# A minibinder for TnpV, mutation by mutation

The target was the transposon-encoded protein TnpV from Selenomonas.

Target sequence: MYMTDEELLAKNYGFWGNARKDFMYNYRTAEWGFMQETENLDRYLTKFNDRITRKEHHMLDKALLRSGLMASIRTMDKNEWVSRCMRVRESLRKLLLKEMVYEIDLWQC

Starting binder sequence: MGFEDHSPERRREILKAKRQLAADPADRRRSRRYVAEYLAGLIDTEQYLRKLYDAASDAHAAARRRDRRRGRRR

All structures here were computed, and every effect on binding is a prediction, not a measurement.

## Trial 1: Y to H at position 38

The binder's Y38, in helix 2, rested against the target's H57. With histidine in its place, predicted affinity was about the same, and the starting design remained the incumbent, the best design so far.

H38 kept that contact and added a hydrogen bond to H57, but the binder shifted and its L52 left the target's W81. Gain and loss may have cancelled.

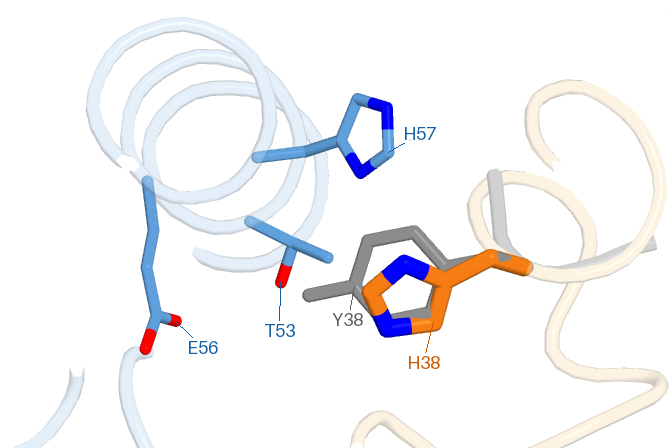
Y to H at position 38, with the old side chain gray, the new one orange, and target residues T53, E56 and H57 blue. In every panel, a dashed line is a polar contact in that particular model; the text goes by what most predictions agree on, which may be fewer bonds.

## Trial 2: D to W at position 54

Tryptophan replaced D54, a helix 3 residue that formed a salt bridge with the target's K78. The predicted effect was strongly negative.

The variant could not be placed reliably on the target. A bulky, neutral ring cannot form a salt bridge, so the lost charge, the added size or both were probably responsible.

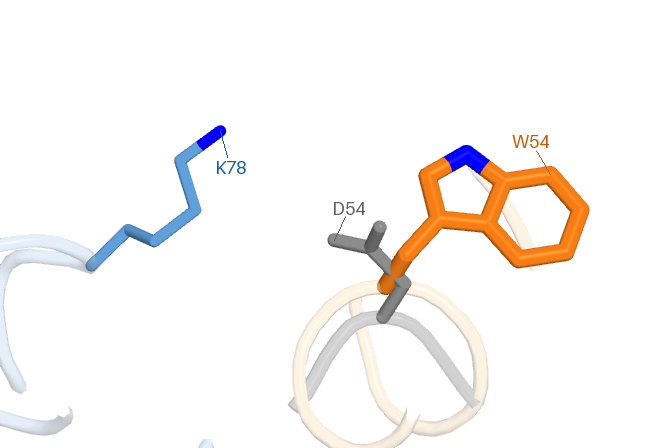
D to W at position 54, beside target residue K78.

## Trial 3: Y to E at position 48

Y48, in the binder's helix 3, lay against the target's H57 and was changed to glutamate. Predicted affinity was much lower.

No dependable binding arrangement emerged. Glutamate lacks tyrosine's broad, flat face and is costly to remove from water, which may have made it a poor neighbor for the histidine ring.

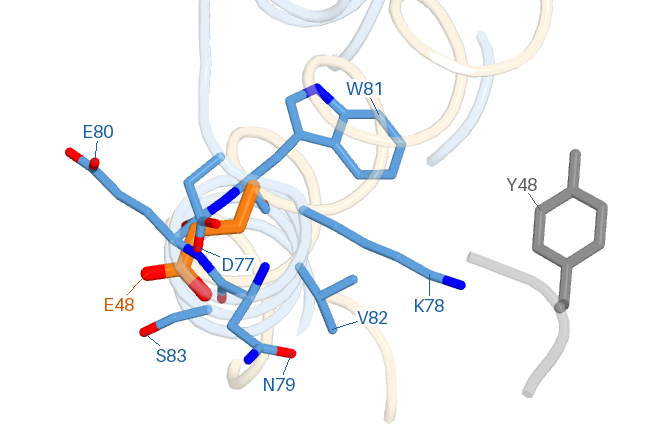
Y to E at position 48, with the variant overlaid on the incumbent's pose and target residues D77 through S83 drawn.

## Trial 4: Y to H at position 48

The same tyrosine, next to the target's H57, was exchanged for histidine. The predicted effect was negative, though less severe than with glutamate.

The binder's placement was again uncertain. Taken together, the two variants suggested a preference for a large aromatic side chain, which the smaller, more polar histidine met only in part.

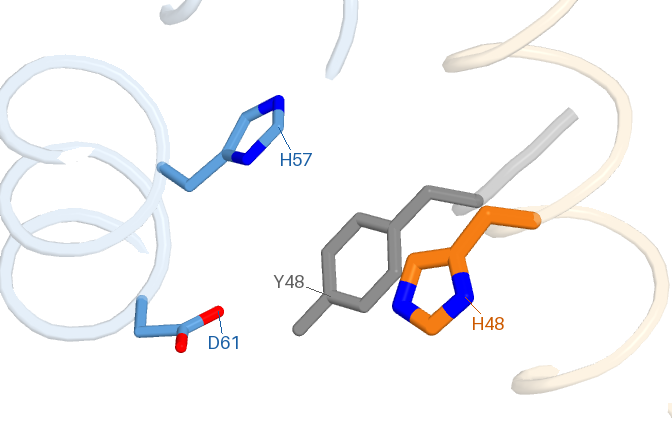
Y to H at position 48, with target residues H57 and D61.

## Trial 5: L to Y at position 49

L49, in helix 3, nestled against the target's W81, C85 and M86. Mutating it to tyrosine gave far lower predicted affinity.

There was no trustworthy complex from which to read new contacts. The target's aromatic and sulfur-containing side chains formed a nonpolar patch, where tyrosine was plausibly too long, too rigid or too polar at its tip.

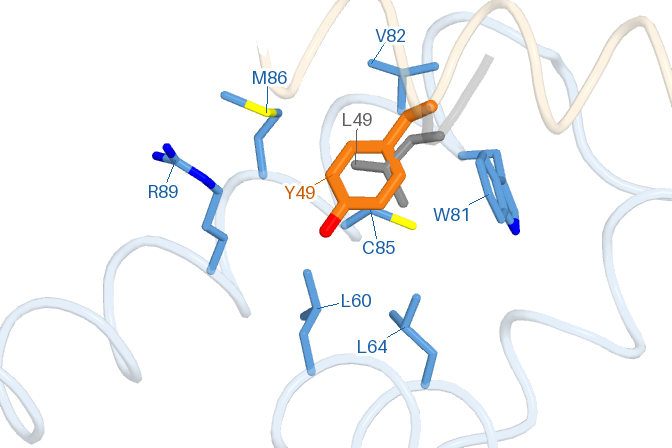
L to Y at position 49, among target residues including W81, C85 and M86.

## Trial 6: R to E at position 10

In helix 1, the binder's R10 formed a salt bridge with the target's D50 while lying near the like charge of the target's R54. Reversing its charge with glutamate left predicted affinity essentially unchanged, and the mutation was not kept.

E10 only grazed the target's T46, and the binder's E46 lost contact with the target's M86. Removing an attraction and a repulsion together may have had little net cost.

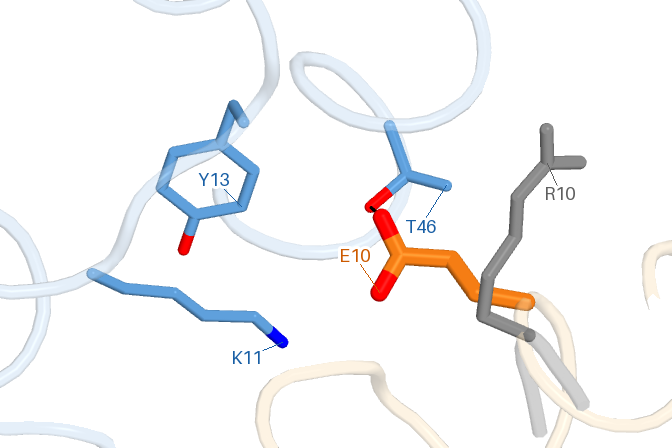
R to E at position 10, with the earlier binder overlaid on the new pose near target residues K11, Y13 and T46.

## Trial 7: Y to L at position 53

Y53, in helix 3, touched the target's I73, D77, K78 and W81 and hydrogen-bonded to the backbone of its M76. For leucine at this position, the predicted effect was large and negative.

The modeled binder found no well-defined seat. Leucine is hydrophobic but has neither the reach of the ring nor its hydroxyl, and either loss could have mattered.

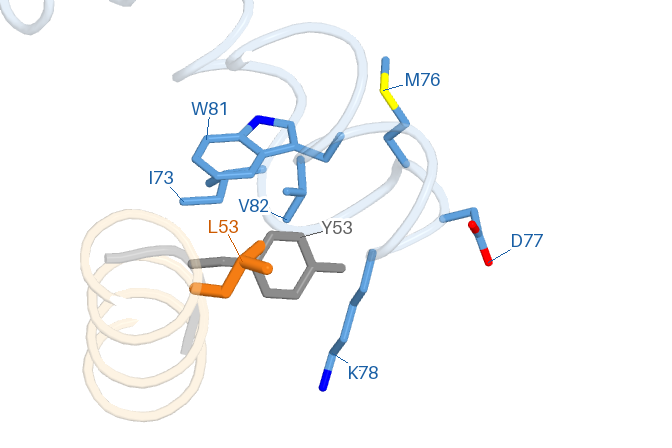
Y to L at position 53, with target residues I73, M76, D77, K78, W81 and V82.

## Trial 8: L to K at position 49

Lysine took the place of L49, the helix 3 leucine that met the target's W81, C85 and M86. Predicted affinity fell steeply.

The geometry of the complex was too uncertain to interpret, but burying a charge in a nonpolar patch was a likely penalty. Both lysine and tyrosine were longer and more polar than the leucine this site appeared to favor.

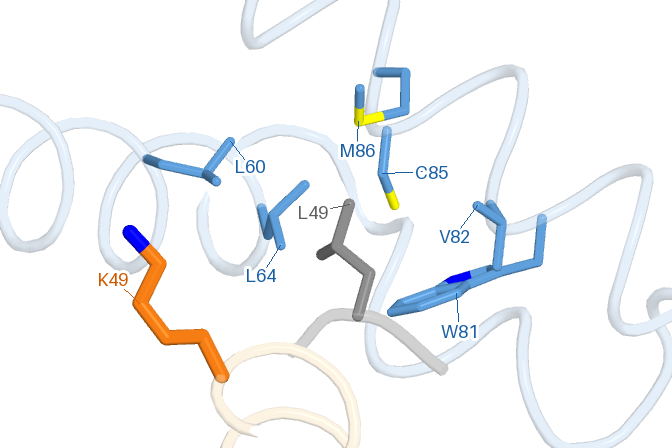
L to K at position 49, with the variant overlaid on the incumbent's pose among target residues including W81, C85 and M86.

## Trial 9: E to D at position 9

E9, in the binder's helix 1, had no consistent contact with the target. Shortening it to aspartate had a neutral predicted effect, and the starting design stayed the incumbent.

D9 found no lasting partner either, although the binder's placement changed. Keeping the same charge at a position off the interface probably altered little of importance.

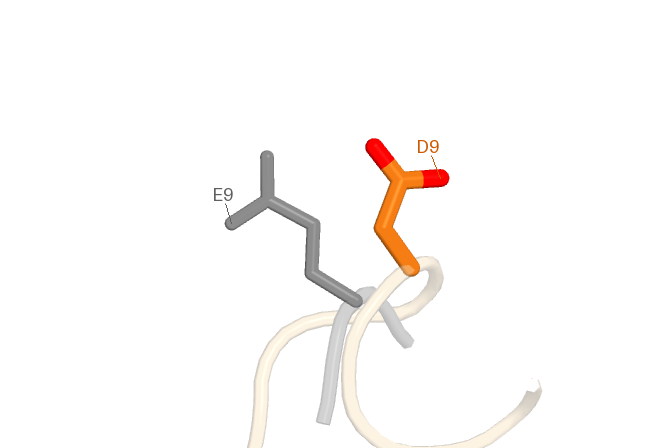
E to D at position 9, with the earlier binder overlaid on the new pose and no target residue close enough to draw.

## Trial 10: V to S at position 35

V35, in helix 2, leaned on the target's H57 and was replaced by serine. The predicted effect was positive, and this variant became the incumbent.

S35 still touched H57 and now also hydrogen-bonded to it, while the binder's E46 lost contact with the target's M86. Histidine's ring nitrogens can pair with a hydroxyl, which valine lacks, so the new bond was the likely source of the gain.

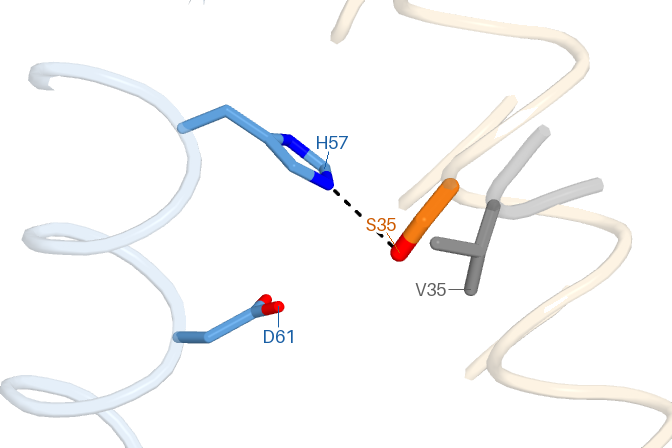
V to S at position 35, with target residues H57 and D61.

## Trial 11: R to Q at position 11

In the incumbent, now carrying S35, R11 of helix 1 did not steadily engage the target. Predicted affinity with glutamine was about level, so arginine stayed.

Q11 likewise made no persistent contact, suggesting that a positive charge here contributed little to recognition.

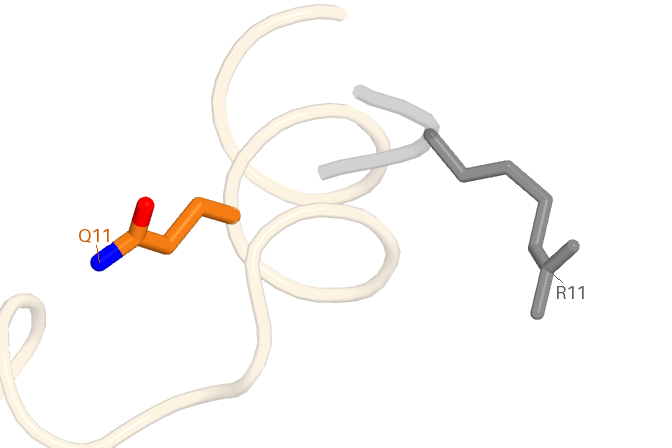
R to Q at position 11, with the earlier binder superimposed on the new pose and no target residue within drawing range.

## Trial 12: Q to D at position 20

Q20, another helix 1 residue without a regular partner on the target, was changed to aspartate. Predicted affinity was much higher, and the new incumbent carried both D20 and S35.

D20 itself made no steady contact with the target. Elsewhere, the binder's H6 gained a hydrogen bond to the backbone of the target's R66, and the binder's R10 gained hydrogen bonds to the target's S72 and G68 backbone. The binder's E46 lost contact with the target's V82. The benefit therefore seemed indirect, perhaps through a different seating of helix 1 and the preceding loop, though the contacts did not reveal how aspartate would cause this.

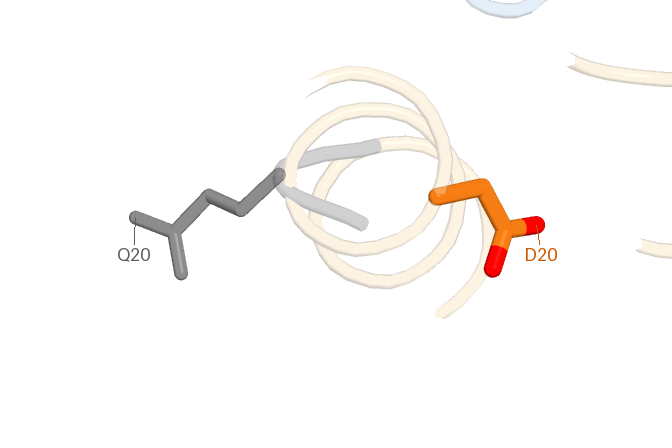
Q to D at position 20, with the earlier binder overlaid on the new pose and no target residue near enough to show.

## Trial 13: R to K at position 50

R50, in helix 3, lay against the target's V82 and similarly charged K78, and hydrogen-bonded to its N79. Substituting lysine made no appreciable difference to predicted affinity, and the incumbent stood.

K50 retained only the contact with K78. The interactions with N79 and V82 thus appeared dispensable, at least while the side chain remained long and positive.

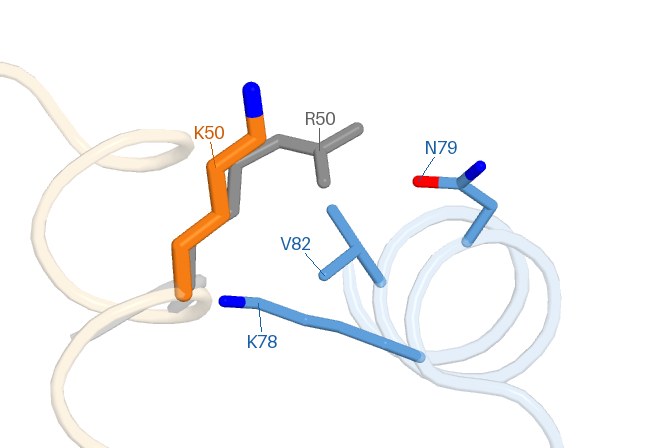
R to K at position 50, with target residues K78, N79 and V82.

## Trial 14: F to W at position 3

F3, in the binder's N-terminal loop, brushed the target's R66 and was enlarged to tryptophan. The predicted effect was neutral, and phenylalanine was retained.

W3 met R66 just as lightly. Aromatic rings can stack against arginine, but this encounter was probably too glancing for a larger ring to help.

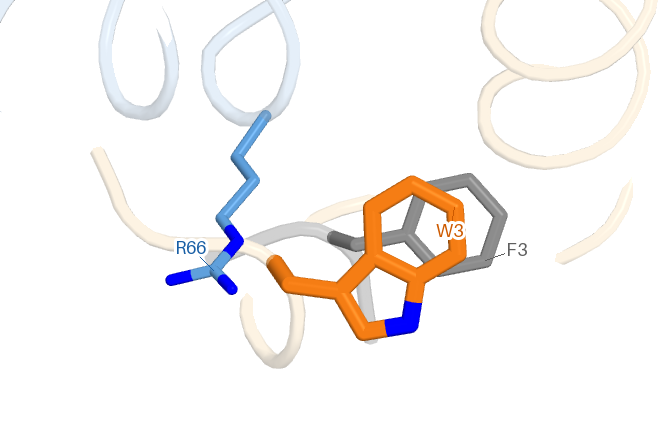
F to W at position 3, beside target residue R66.

## Trial 15: H to F at position 60

In the incumbent, H60 of helix 3 touched the target's I73 and R74 and hydrogen-bonded to the backbone of its M70. Phenylalanine gave much the same predicted affinity and was not carried forward.

F60 lost the hydrogen bond but stayed against I73 and R74. Either that bond mattered little, or the more hydrophobic ring may have made up for it.

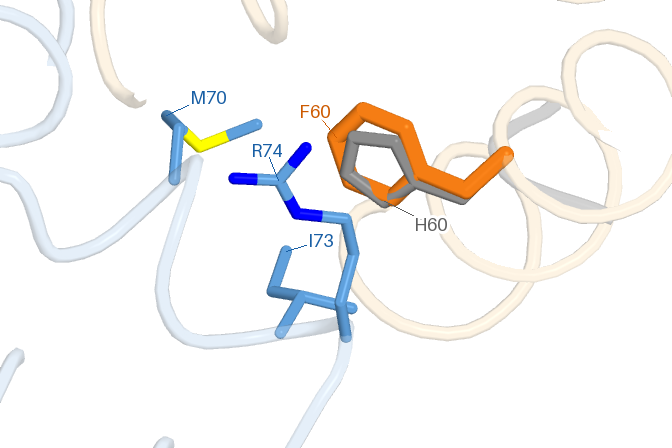
H to F at position 60, with target residues M70, I73 and R74.

## Trial 16: H to D at position 60

Aspartate was next tried in place of H60, whose ring met the target's I73, R74 and M70 backbone. The predicted effect was sharply negative.

D60 formed a salt bridge with R74 but gave up histidine's packing and hydrogen bond. The hydrogen bonds from the binder's H6 and R10 to the target also vanished. Since phenylalanine had been tolerated, ring packing seemed to be worth more here than a charge pair, possibly because it helped hold the binder in position.

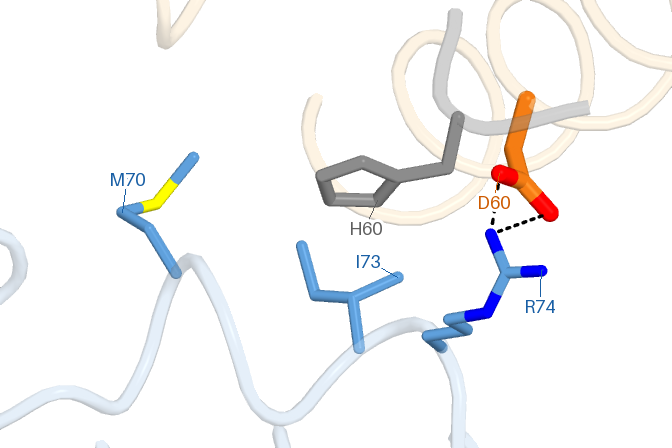
H to D at position 60, with target residues M70, I73 and R74.

## Trial 17: R to E at position 50

Glutamate reversed the charge of the binder's R50, which contacted the target's N79, V82 and positively charged K78. Predicted affinity was lower.

E50 touched K78 without forming a salt bridge, and the other contacts were lost. Lysine had lost the same ones without penalty, so contacts alone did not explain the result. Side-chain length, or repulsion from the binder's own E46 and D54, may have contributed.

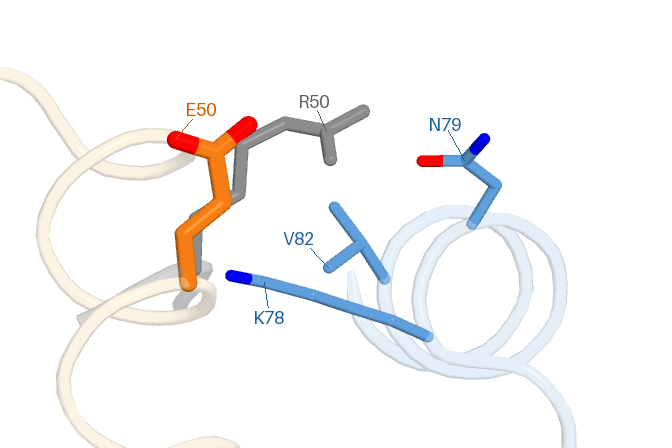
R to E at position 50, with target residues K78, N79 and V82.

## Trial 18: Y to L at position 53

Leucine again replaced Y53, now in the binder carrying D20 and S35. Here the tyrosine sat among the target's I73, D77, K78 and W81 and hydrogen-bonded to the target backbone at M76 and K78. Once more, predicted affinity was far lower.

This time the contacts could be read. L53 still touched I73, K78 and W81, but lost D77 and the backbone hydrogen bonds. The binder's R50 and L52 also parted from the target's K78 and M70, respectively, while its E46 regained the target's V82. Nonpolar contact alone was apparently no substitute for tyrosine's combination of shape and hydrogen bonding.

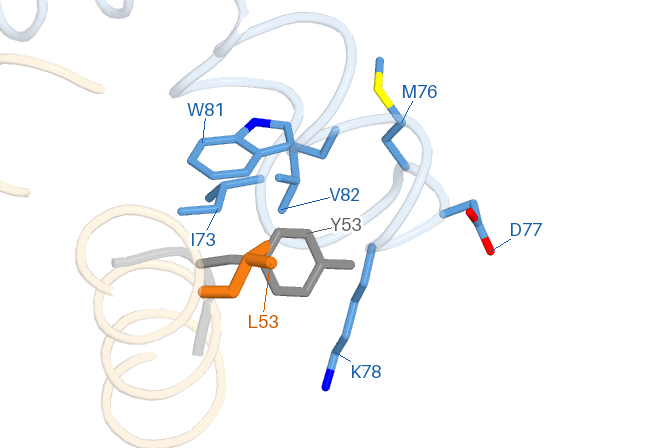
Y to L at position 53, among target residues I73, M76, D77, K78, W81 and V82.

## Trial 19: H to N at position 6

H6, in the binder's N-terminal loop, hydrogen-bonded to the backbone of the target's R66 and rested on the adjacent S67. Changing it to asparagine had a strongly negative predicted effect.

N6 had no stable hold on the target. The binder's R10 lost its hydrogen bonds to the target's G68 and S72, and the binder's K18 left the target's L65. Asparagine can also form hydrogen bonds, so histidine's reach and ring shape probably helped anchor this whole end of the binder.

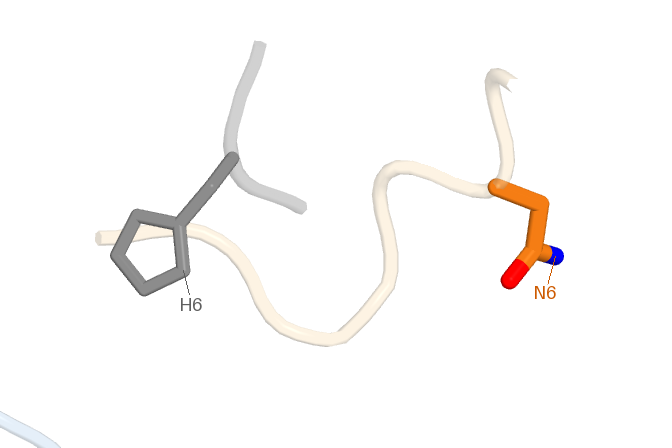
H to N at position 6, with the earlier binder overlaid on the new pose and no target residue close enough to draw.

## The best design

The best design overall combined V to S at position 35 with Q to D at position 20. Its predicted affinity was much higher than that of the starting design, and its interface was modeled with confidence.

Final binder sequence: MGFEDHSPERRREILKAKRDLAADPADRRRSRRYSAEYLAGLIDTEQYLRKLYDAASDAHAAARRRDRRRGRRR

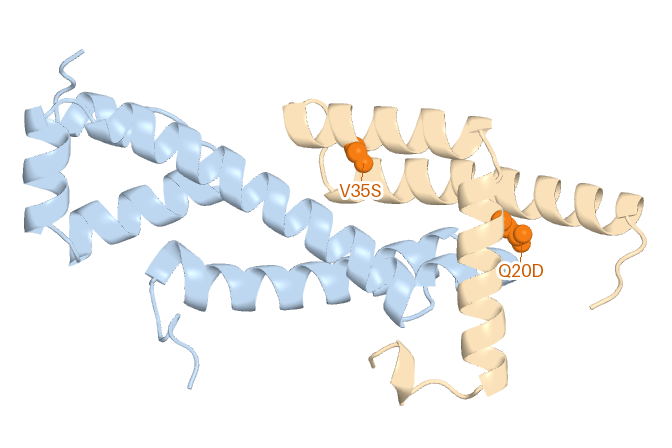
The whole final complex, with the target pale blue, the binder pale orange, and the mutated side chains D20 and S35 as orange spheres.

## What TnpV wanted from a binder

Along the binder's helix 3, the predictions favored a compact, nonpolar L49 against the target's W81, V82, C85 and M86, and a tyrosine at position 53 that could both pack and bond to the target backbone. They also favored an acidic D54 opposite the target's K78, a long, positive side chain at position 50, and a ring at position 60 against the target's I73 and R74.

Around the target's H57, the preferred binder residues were a small, hydrogen-bonding S35, either tyrosine or histidine at position 38, and the large aromatic Y48, which in the final model also bonded to the target's D61. Toward the binder's N terminus, the predictions favored H6, which joined R10 in holding the target between R66 and S72, and D20, which seemed to act indirectly.

The predictions argued against tyrosine or lysine at binder position 49, smaller replacements for Y48, Y53 or H6, and tryptophan at position 54. They also disfavored acidic residues at positions 50 and 60, even though each faced a positive charge on the target.